The target is a dual specificity protein phosphatase from Caldivirga.

Target sequence: MNCPYWVIKGKLAGSCAPRGVKDIEAWGRMGIKAVVSLIEEFEFNEIGFPFNNYVDALRRFNIRLLYSPTKDGESPPLDEFMAILRWIDERIHENEPVLVHCNAGVGRSPTVIIGYLMYKGYSLKEAYRFVSNVNDKVSLSFTQALALEELEKLISRRSLVL

Starting minibinder sequence: KKKRRKKLTKEERKKYRRFRKLFLRYLKKFKKKGKGKNHPIYQLLLQMLKEFDKPPGPDEYEKLLKGLKGINANFLFEDLN

Structure prediction before any mutation:
């Protein structure tokens, strides 16, 4: 897959980790106004783009940040996961396109993006298929798969209450 | 070390049981399709269910989690033909 890539054109993108300020500038040029970052601080150091420099670059280009550091091969806890999905939805309703990234762009970021599509009404299988059609490198762990199934149950209960 | 010196936390035991339920559910689903007896995915699910038969000690649990992270779970959401 290419990094970044549109999942919902002009609204929602996925990506691998940015390698420097030029990548953040490119996000700005494609219209990104908000970012969910899922990598841990040590991962920023490993790629040579320290967290403070990353934050400064986002600020320079007027891009909002939701920072949700998540261990590789895992997902955010369910309450945090739901909060991320609400934030993404709010940004998109305010006409601020959102990019969700992790390190390689194949596990943590697709997990959150699949979760968002479920939040918007897709079944888990439909959401998985949709993301896999635009990202041929998707590689979910069993922990991430379990989180998505539990999220599907939570979303279903929320719909019944509403 | 052959004896259990420490125990899993309550949260770790809960996660362990959730994995067991996940593999059991997908094993039943695969069995229902009728084509899966010798299929590599069926054998993988059966083997993983056996690994979750008893709670491991903390060191064994961490190794199991590392191993699970290395396995692509995409097949859980794909059609099995």

All structures and effects on binding described here are computational predictions, not measurements.

## Mutant 1: position 71

With threonine in place of Ile71, in the loop after the binder's third helix, the design is a better predicted binder. Both side chains rest against the target's Phe142. Elsewhere, binder Leu68 gains a backbone hydrogen bond to Phe142, while binder Lys15 loses its salt bridge to target Glu74. The smaller, more polar threonine may let the neighbouring backbone settle against the target. This mutant becomes the template for further edits.

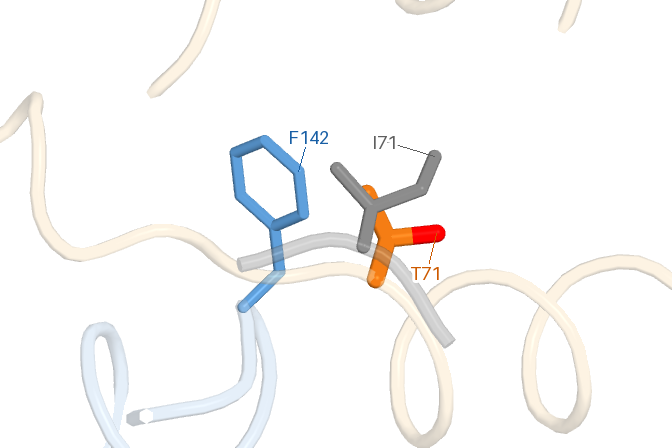
Threonine in place of Ile71 near target Phe142, with the old side chain gray, the new one orange and the target blue. In every panel, a dashed line is a polar contact in that particular model; a bond that most other predictions lack is treated as absent in the text.

## Mutant 2: position 48

Glutamine in place of Met48, in the second helix, makes a far poorer predicted binder. Methionine touches the ring of target Phe142, whereas glutamine has no lasting contact with the target. A polar amide is probably a poor substitute for a nonpolar side chain beside this ring. The template keeps Met48.

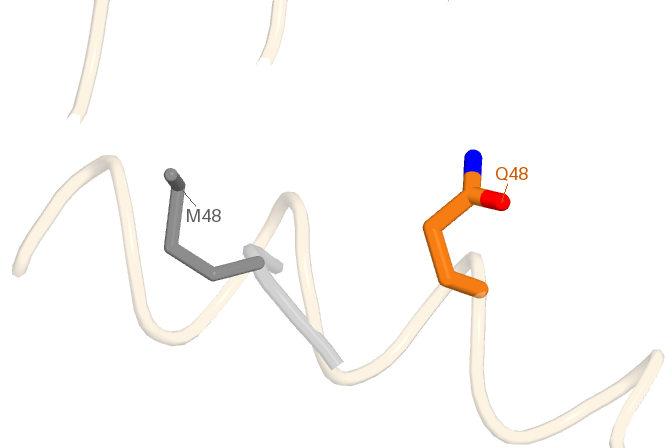
Glutamine in place of Met48, with the old binder laid onto the new pose and no target residue close enough to draw.

## Mutant 3: positions 66 and 68

Arginine in place of Lys66 and alanine in place of Leu68, both in the third helix, give a better predicted binder. Position 66 stays clear of the target. Alanine gives up leucine's side-chain contact with target Phe142, but keeps the backbone hydrogen bond to it and adds one to target Thr143.

The binder's contacts also rearrange: Leu22 meets target Phe142 and Leu146, Tyr26 trades its hydrogen bond to target Glu149 for contact with Phe142, and Phe19 and Phe75 leave that ring. A smaller residue at 68 may allow a closer fit, although neither edit is tested alone. Both pass into the new template.

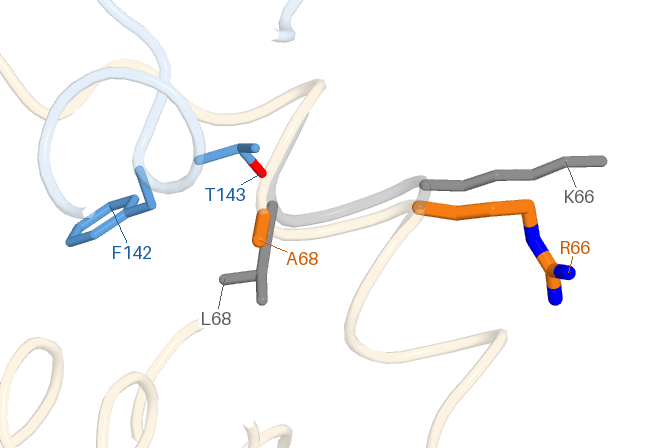
Alanine in place of Leu68 and arginine in place of Lys66, with target Phe142 and Thr143.

## Mutant 4: positions 17 and 69

Phenylalanine in place of Arg17, in the first helix, and serine in place of Lys69, in the third, yield a poorer predicted binder. Neither residue at 17 engages the target. Lys69 lies along target Gly73 and Glu74 and forms a salt bridge with the latter. Serine keeps the Gly73 contact and the backbone bond to target Thr143, and adds a further hydrogen bond to Thr143, but loses Glu74. Binder Leu22 and Tyr26 also leave target Phe142. The lost charge pair is a plausible cause, though Phe17 may contribute. Neither edit is kept.

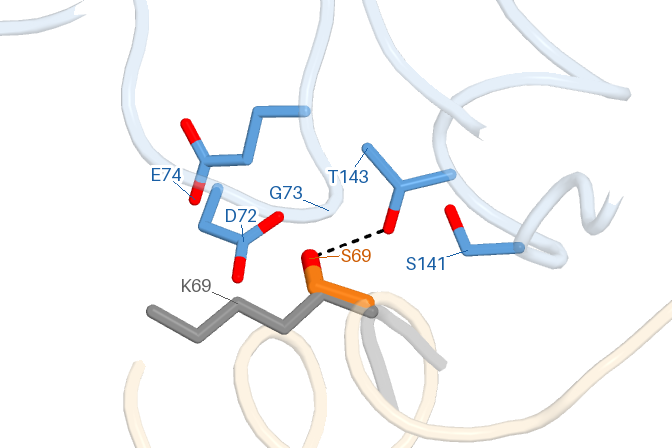
Serine in place of Lys69, with target Asp72, Gly73, Glu74, Ser141 and Thr143.

## Mutant 5: positions 7 and 22

The mutant with glycine in place of Lys7, in the opening loop, and methionine in place of Leu22, in the first helix, is a poorer predicted binder. Position 7 makes no sustained target contact. Methionine retains leucine's contacts with target Phe142 and Leu146 and also reaches Glu149. Binder Tyr26 shifts from Phe142 to a hydrogen bond with Glu149, while binder Phe19 and Leu44 meet Phe142. Branched leucine may fit this patch better than flexible methionine, but the glycine's share is unknown. The template is unchanged.

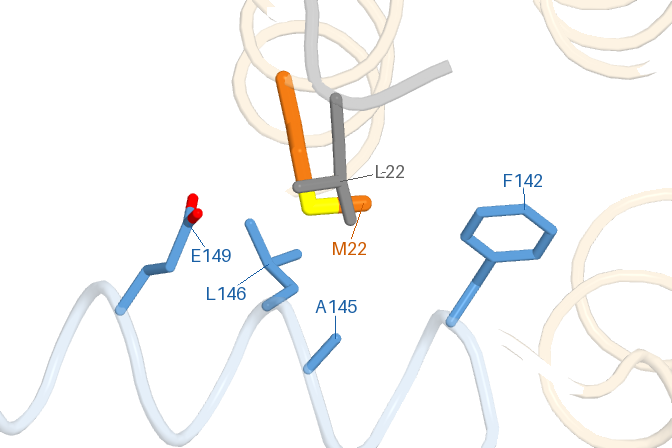
Methionine in place of Leu22, with target Phe142, Ala145, Leu146 and Glu149.

## Mutant 6: position 38

Glycine in place of Asn38, in the loop between the first two helices, produces a far poorer predicted binder. Neither residue holds a contact with the target, and the only loss is the salt bridge from binder Asp79 to target Arg129. The contacts do little to explain so large a drop; glycine may loosen the turn that positions the helices. Asn38 stays.

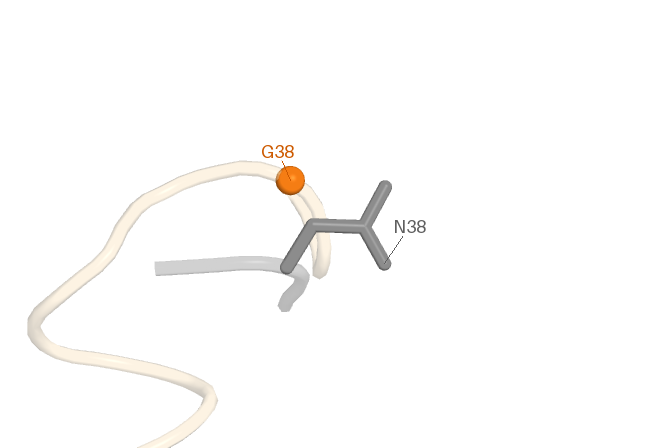
Glycine in place of Asn38, with the old binder laid onto the new pose and no target residue near enough to show.

## Mutant 7: positions 68 and 77

Leucine in place of Ala68, a reversion, together with tyrosine in place of Phe77, in the C-terminal loop, gives a far poorer predicted binder. Leucine regains side-chain contact with target Phe142 but loses the backbone bond to target Thr143, and binder Leu22 leaves Phe142. Tyrosine occupies the same pocket as phenylalanine, formed by target Leu124, Tyr128, Leu140 and Ala145, and adds hydrogen bonds to target Glu149 and the Ala145 backbone. Crowding at 68, a hydroxyl in a largely nonpolar pocket, or both could outweigh those bonds. Both edits are dropped.

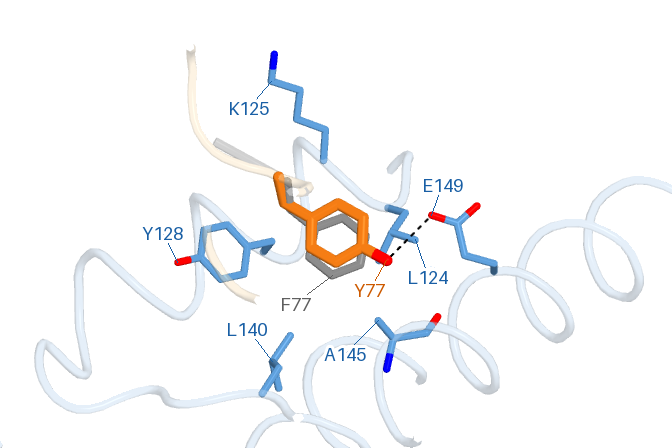
Tyrosine in place of Phe77, with target Leu124, Lys125, Tyr128, Leu140, Ala145 and Glu149.

## Mutant 8: position 79

With leucine in place of Asp79, near the binder's C-terminus, the design is a far poorer predicted binder. Aspartate forms a salt bridge with target Arg129, whereas uncharged leucine finds no stable partner. In the binder's first helix, Leu22 and Tyr26 also lose target Phe142, and Lys15 loses target Leu146. The charge pair probably helps anchor the tail, and the template retains it.

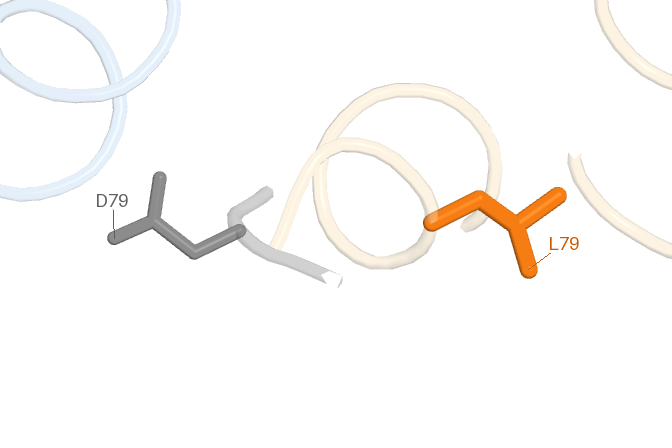
Leucine in place of Asp79, with the old binder laid onto the new pose and no target residue within drawing range.

## Mutant 9: position 65

Phenylalanine in place of Leu65, in the third helix, results in a far poorer predicted binder. Either side chain only grazes target Thr143. However, binder Ala68 and Lys69 both lose their backbone hydrogen bonds to Thr143, and binder Lys15 loses target Leu146. The bulkier ring may push the end of the helix out of position. Leu65 is retained.

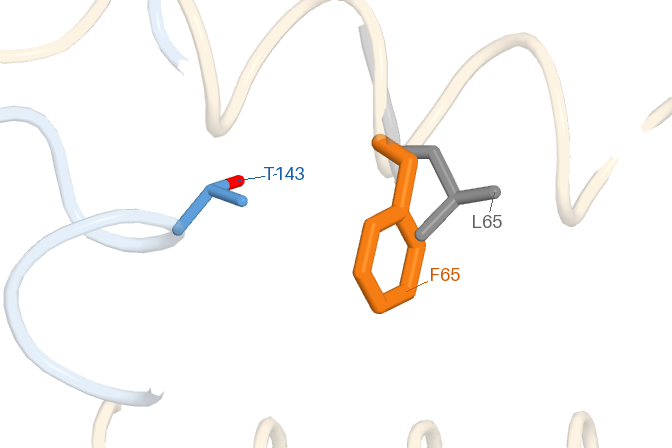
Phenylalanine in place of Leu65, with target Thr143.

## Mutant 10: position 15

Glutamine in place of Lys15, in the first helix, makes the design a far poorer predicted binder. Lysine lies against target Leu146, which glutamine only brushes, and binder Lys69 loses its backbone bond to target Thr143. Lysine's longer hydrocarbon stem may cover the leucine better, and its charge may suit a surface with nearby glutamates. The edit is not kept.

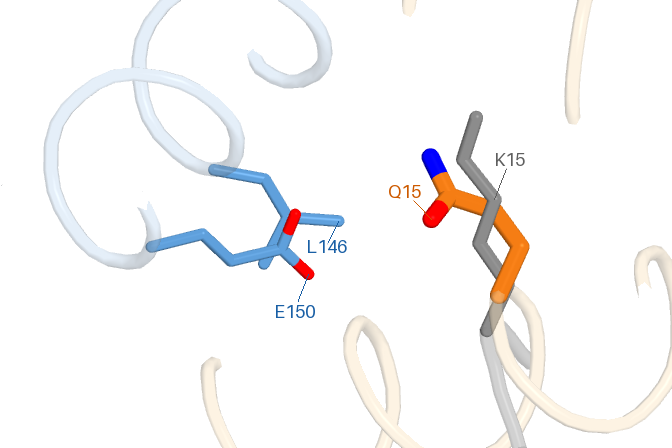
Glutamine in place of Lys15, with target Leu146 and Glu150.

## Mutant 11: positions 22 and 69

Combining methionine in place of Leu22 with serine in place of Lys69 gives a poorer predicted binder. Methionine preserves the contacts with target Phe142 and Leu146, while serine again exchanges the salt bridge to target Glu74 for a hydrogen bond to target Thr143. Binder Tyr26 leaves Phe142, and binder Asp79 loses target Arg129. The weakened charge pairing may matter, but the effects of the edits cannot be separated. The template stands.

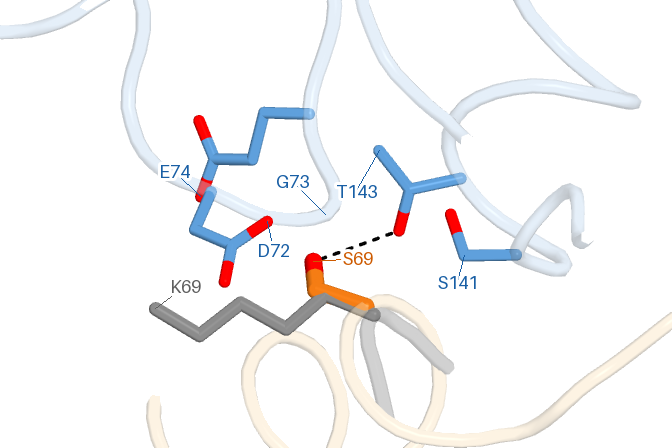
Serine in place of Lys69, shown with target Asp72, Gly73, Glu74, Ser141 and Thr143.

## Mutant 12: position 81

Aspartate in place of Asn81, the binder's last residue, leaves predicted binding about the same. Neither side chain settles on the target, and no other contact changes, so the added charge apparently has no partner. The template keeps asparagine.

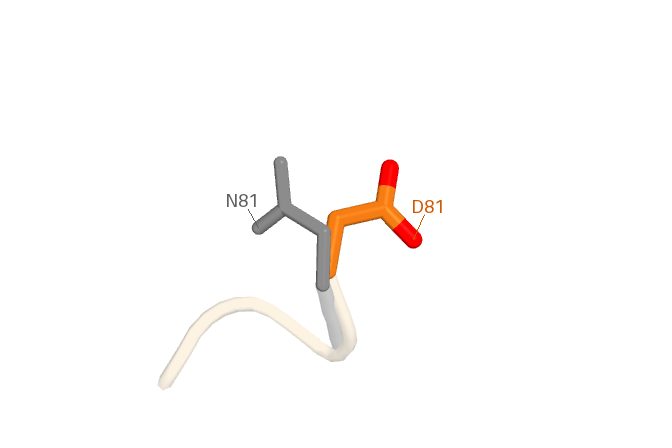
Aspartate in place of Asn81, with no target residue close enough to draw.

## Mutant 13: position 78

Aspartate in place of Glu78, in the C-terminal loop, yields a far poorer predicted binder. Both residues lie against target Tyr128 and hydrogen-bond to it, so the contacts do not account for the result. The shorter side chain might strain the loop to reach the same partner. Glu78 remains.

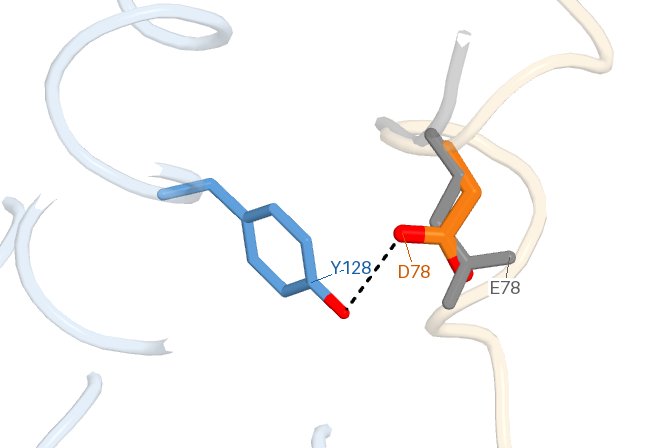
Aspartate in place of Glu78, with target Tyr128.

## Mutant 14: positions 18 and 22

Glutamine in place of Arg18 and methionine in place of Leu22, both in the first helix, make a poorer predicted binder. Glutamine still touches target Leu146 and Glu150 but cannot form arginine's salt bridge with Glu150. Methionine keeps Leu146 and moves from target Phe142 to Glu149, and binder Tyr26 makes the same move. Either the lost charge or the shift away from Phe142 could be responsible. Neither edit is carried forward.

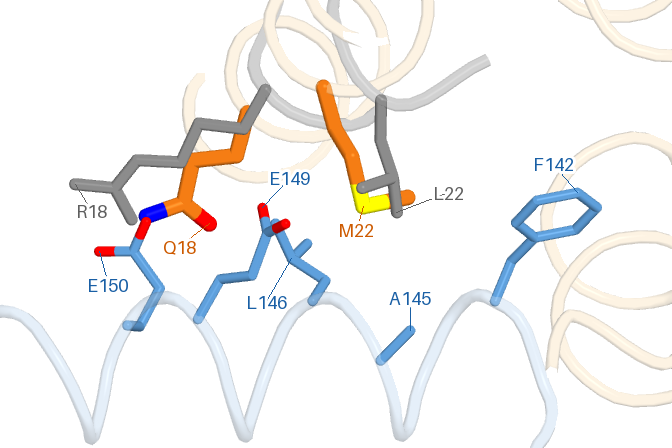
Methionine in place of Leu22 and glutamine in place of Arg18, with target Phe142, Ala145, Leu146, Glu149 and Glu150.

## Mutant 15: position 77

With histidine in place of Phe77, the mutant is a far poorer predicted binder. Histidine keeps target Leu124, Tyr128 and Ala145 but no longer reaches Leu140. Binder Leu22 and Tyr26 also leave target Phe142, and binder Lys69 loses its backbone bond to target Thr143. Taken with the tyrosine mutant, this suggests that the pocket prefers a fully nonpolar ring, though only histidine is tested alone. Phe77 is kept.

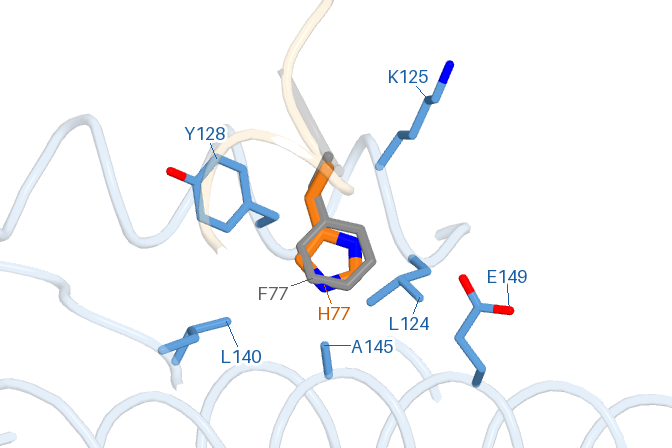
Histidine in place of Phe77, with target Leu124, Lys125, Tyr128, Leu140, Ala145 and Glu149.

## Final design

The best design is mutant 3, which carries Arg66, Ala68 and Thr71. It is a far better predicted binder than the starting design, and its interface is modelled with confidence.

Final sequence: KKKRRKKLTKEERKKYRRFRKLFLRYLKKFKKKGKGKNHPIYQLLLQMLKEFDKPPGPDEYEKLLRGAKGTNANFLFEDLN

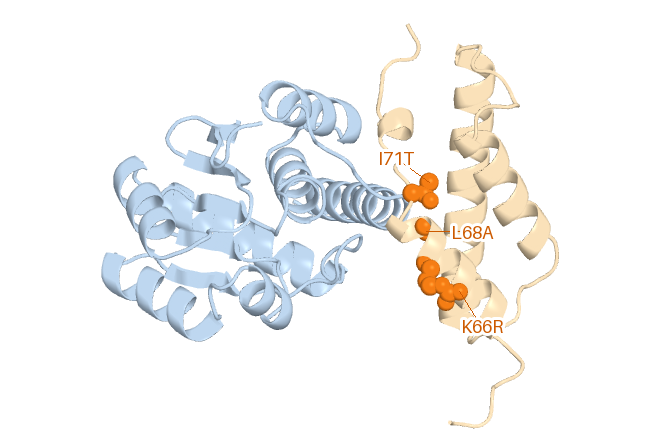
The final complex, with the target pale blue, the binder pale orange and side chains that differ from the start as orange spheres.

## What the predictions favor

The predictions favor nonpolar cover for target Phe142 and Leu146, supplied by binder Phe19, Leu22, Phe23, Tyr26, Leu45 and Leu76. They also favor methionine at binder position 48 and phenylalanine at 77, the latter filling the pocket beside target Tyr128. Small residues at binder positions 68 and 71 accompany backbone hydrogen bonds to target Phe142 and Thr143, and binder Ala73 and Asn74 continue the bonding along the target's loop at Val138 and Leu140.

Around this core, the favored design has basic side chains at binder positions 18, 25 and 69, facing target Glu150, Glu149 and Glu74. It also has lysine at 15 against target Leu146, glutamate at 78 against target Tyr128 and aspartate at 79 against target Arg129.

The predictions disfavor glutamine at binder positions 15 or 48, glycine at 38, a bulky ring at 65, a polar ring at 77, a shorter acid at 78 and a nonpolar residue at 79. Glutamine at 18, methionine at 22 and serine at 69 also appear unfavorable, though each is seen only alongside another edit.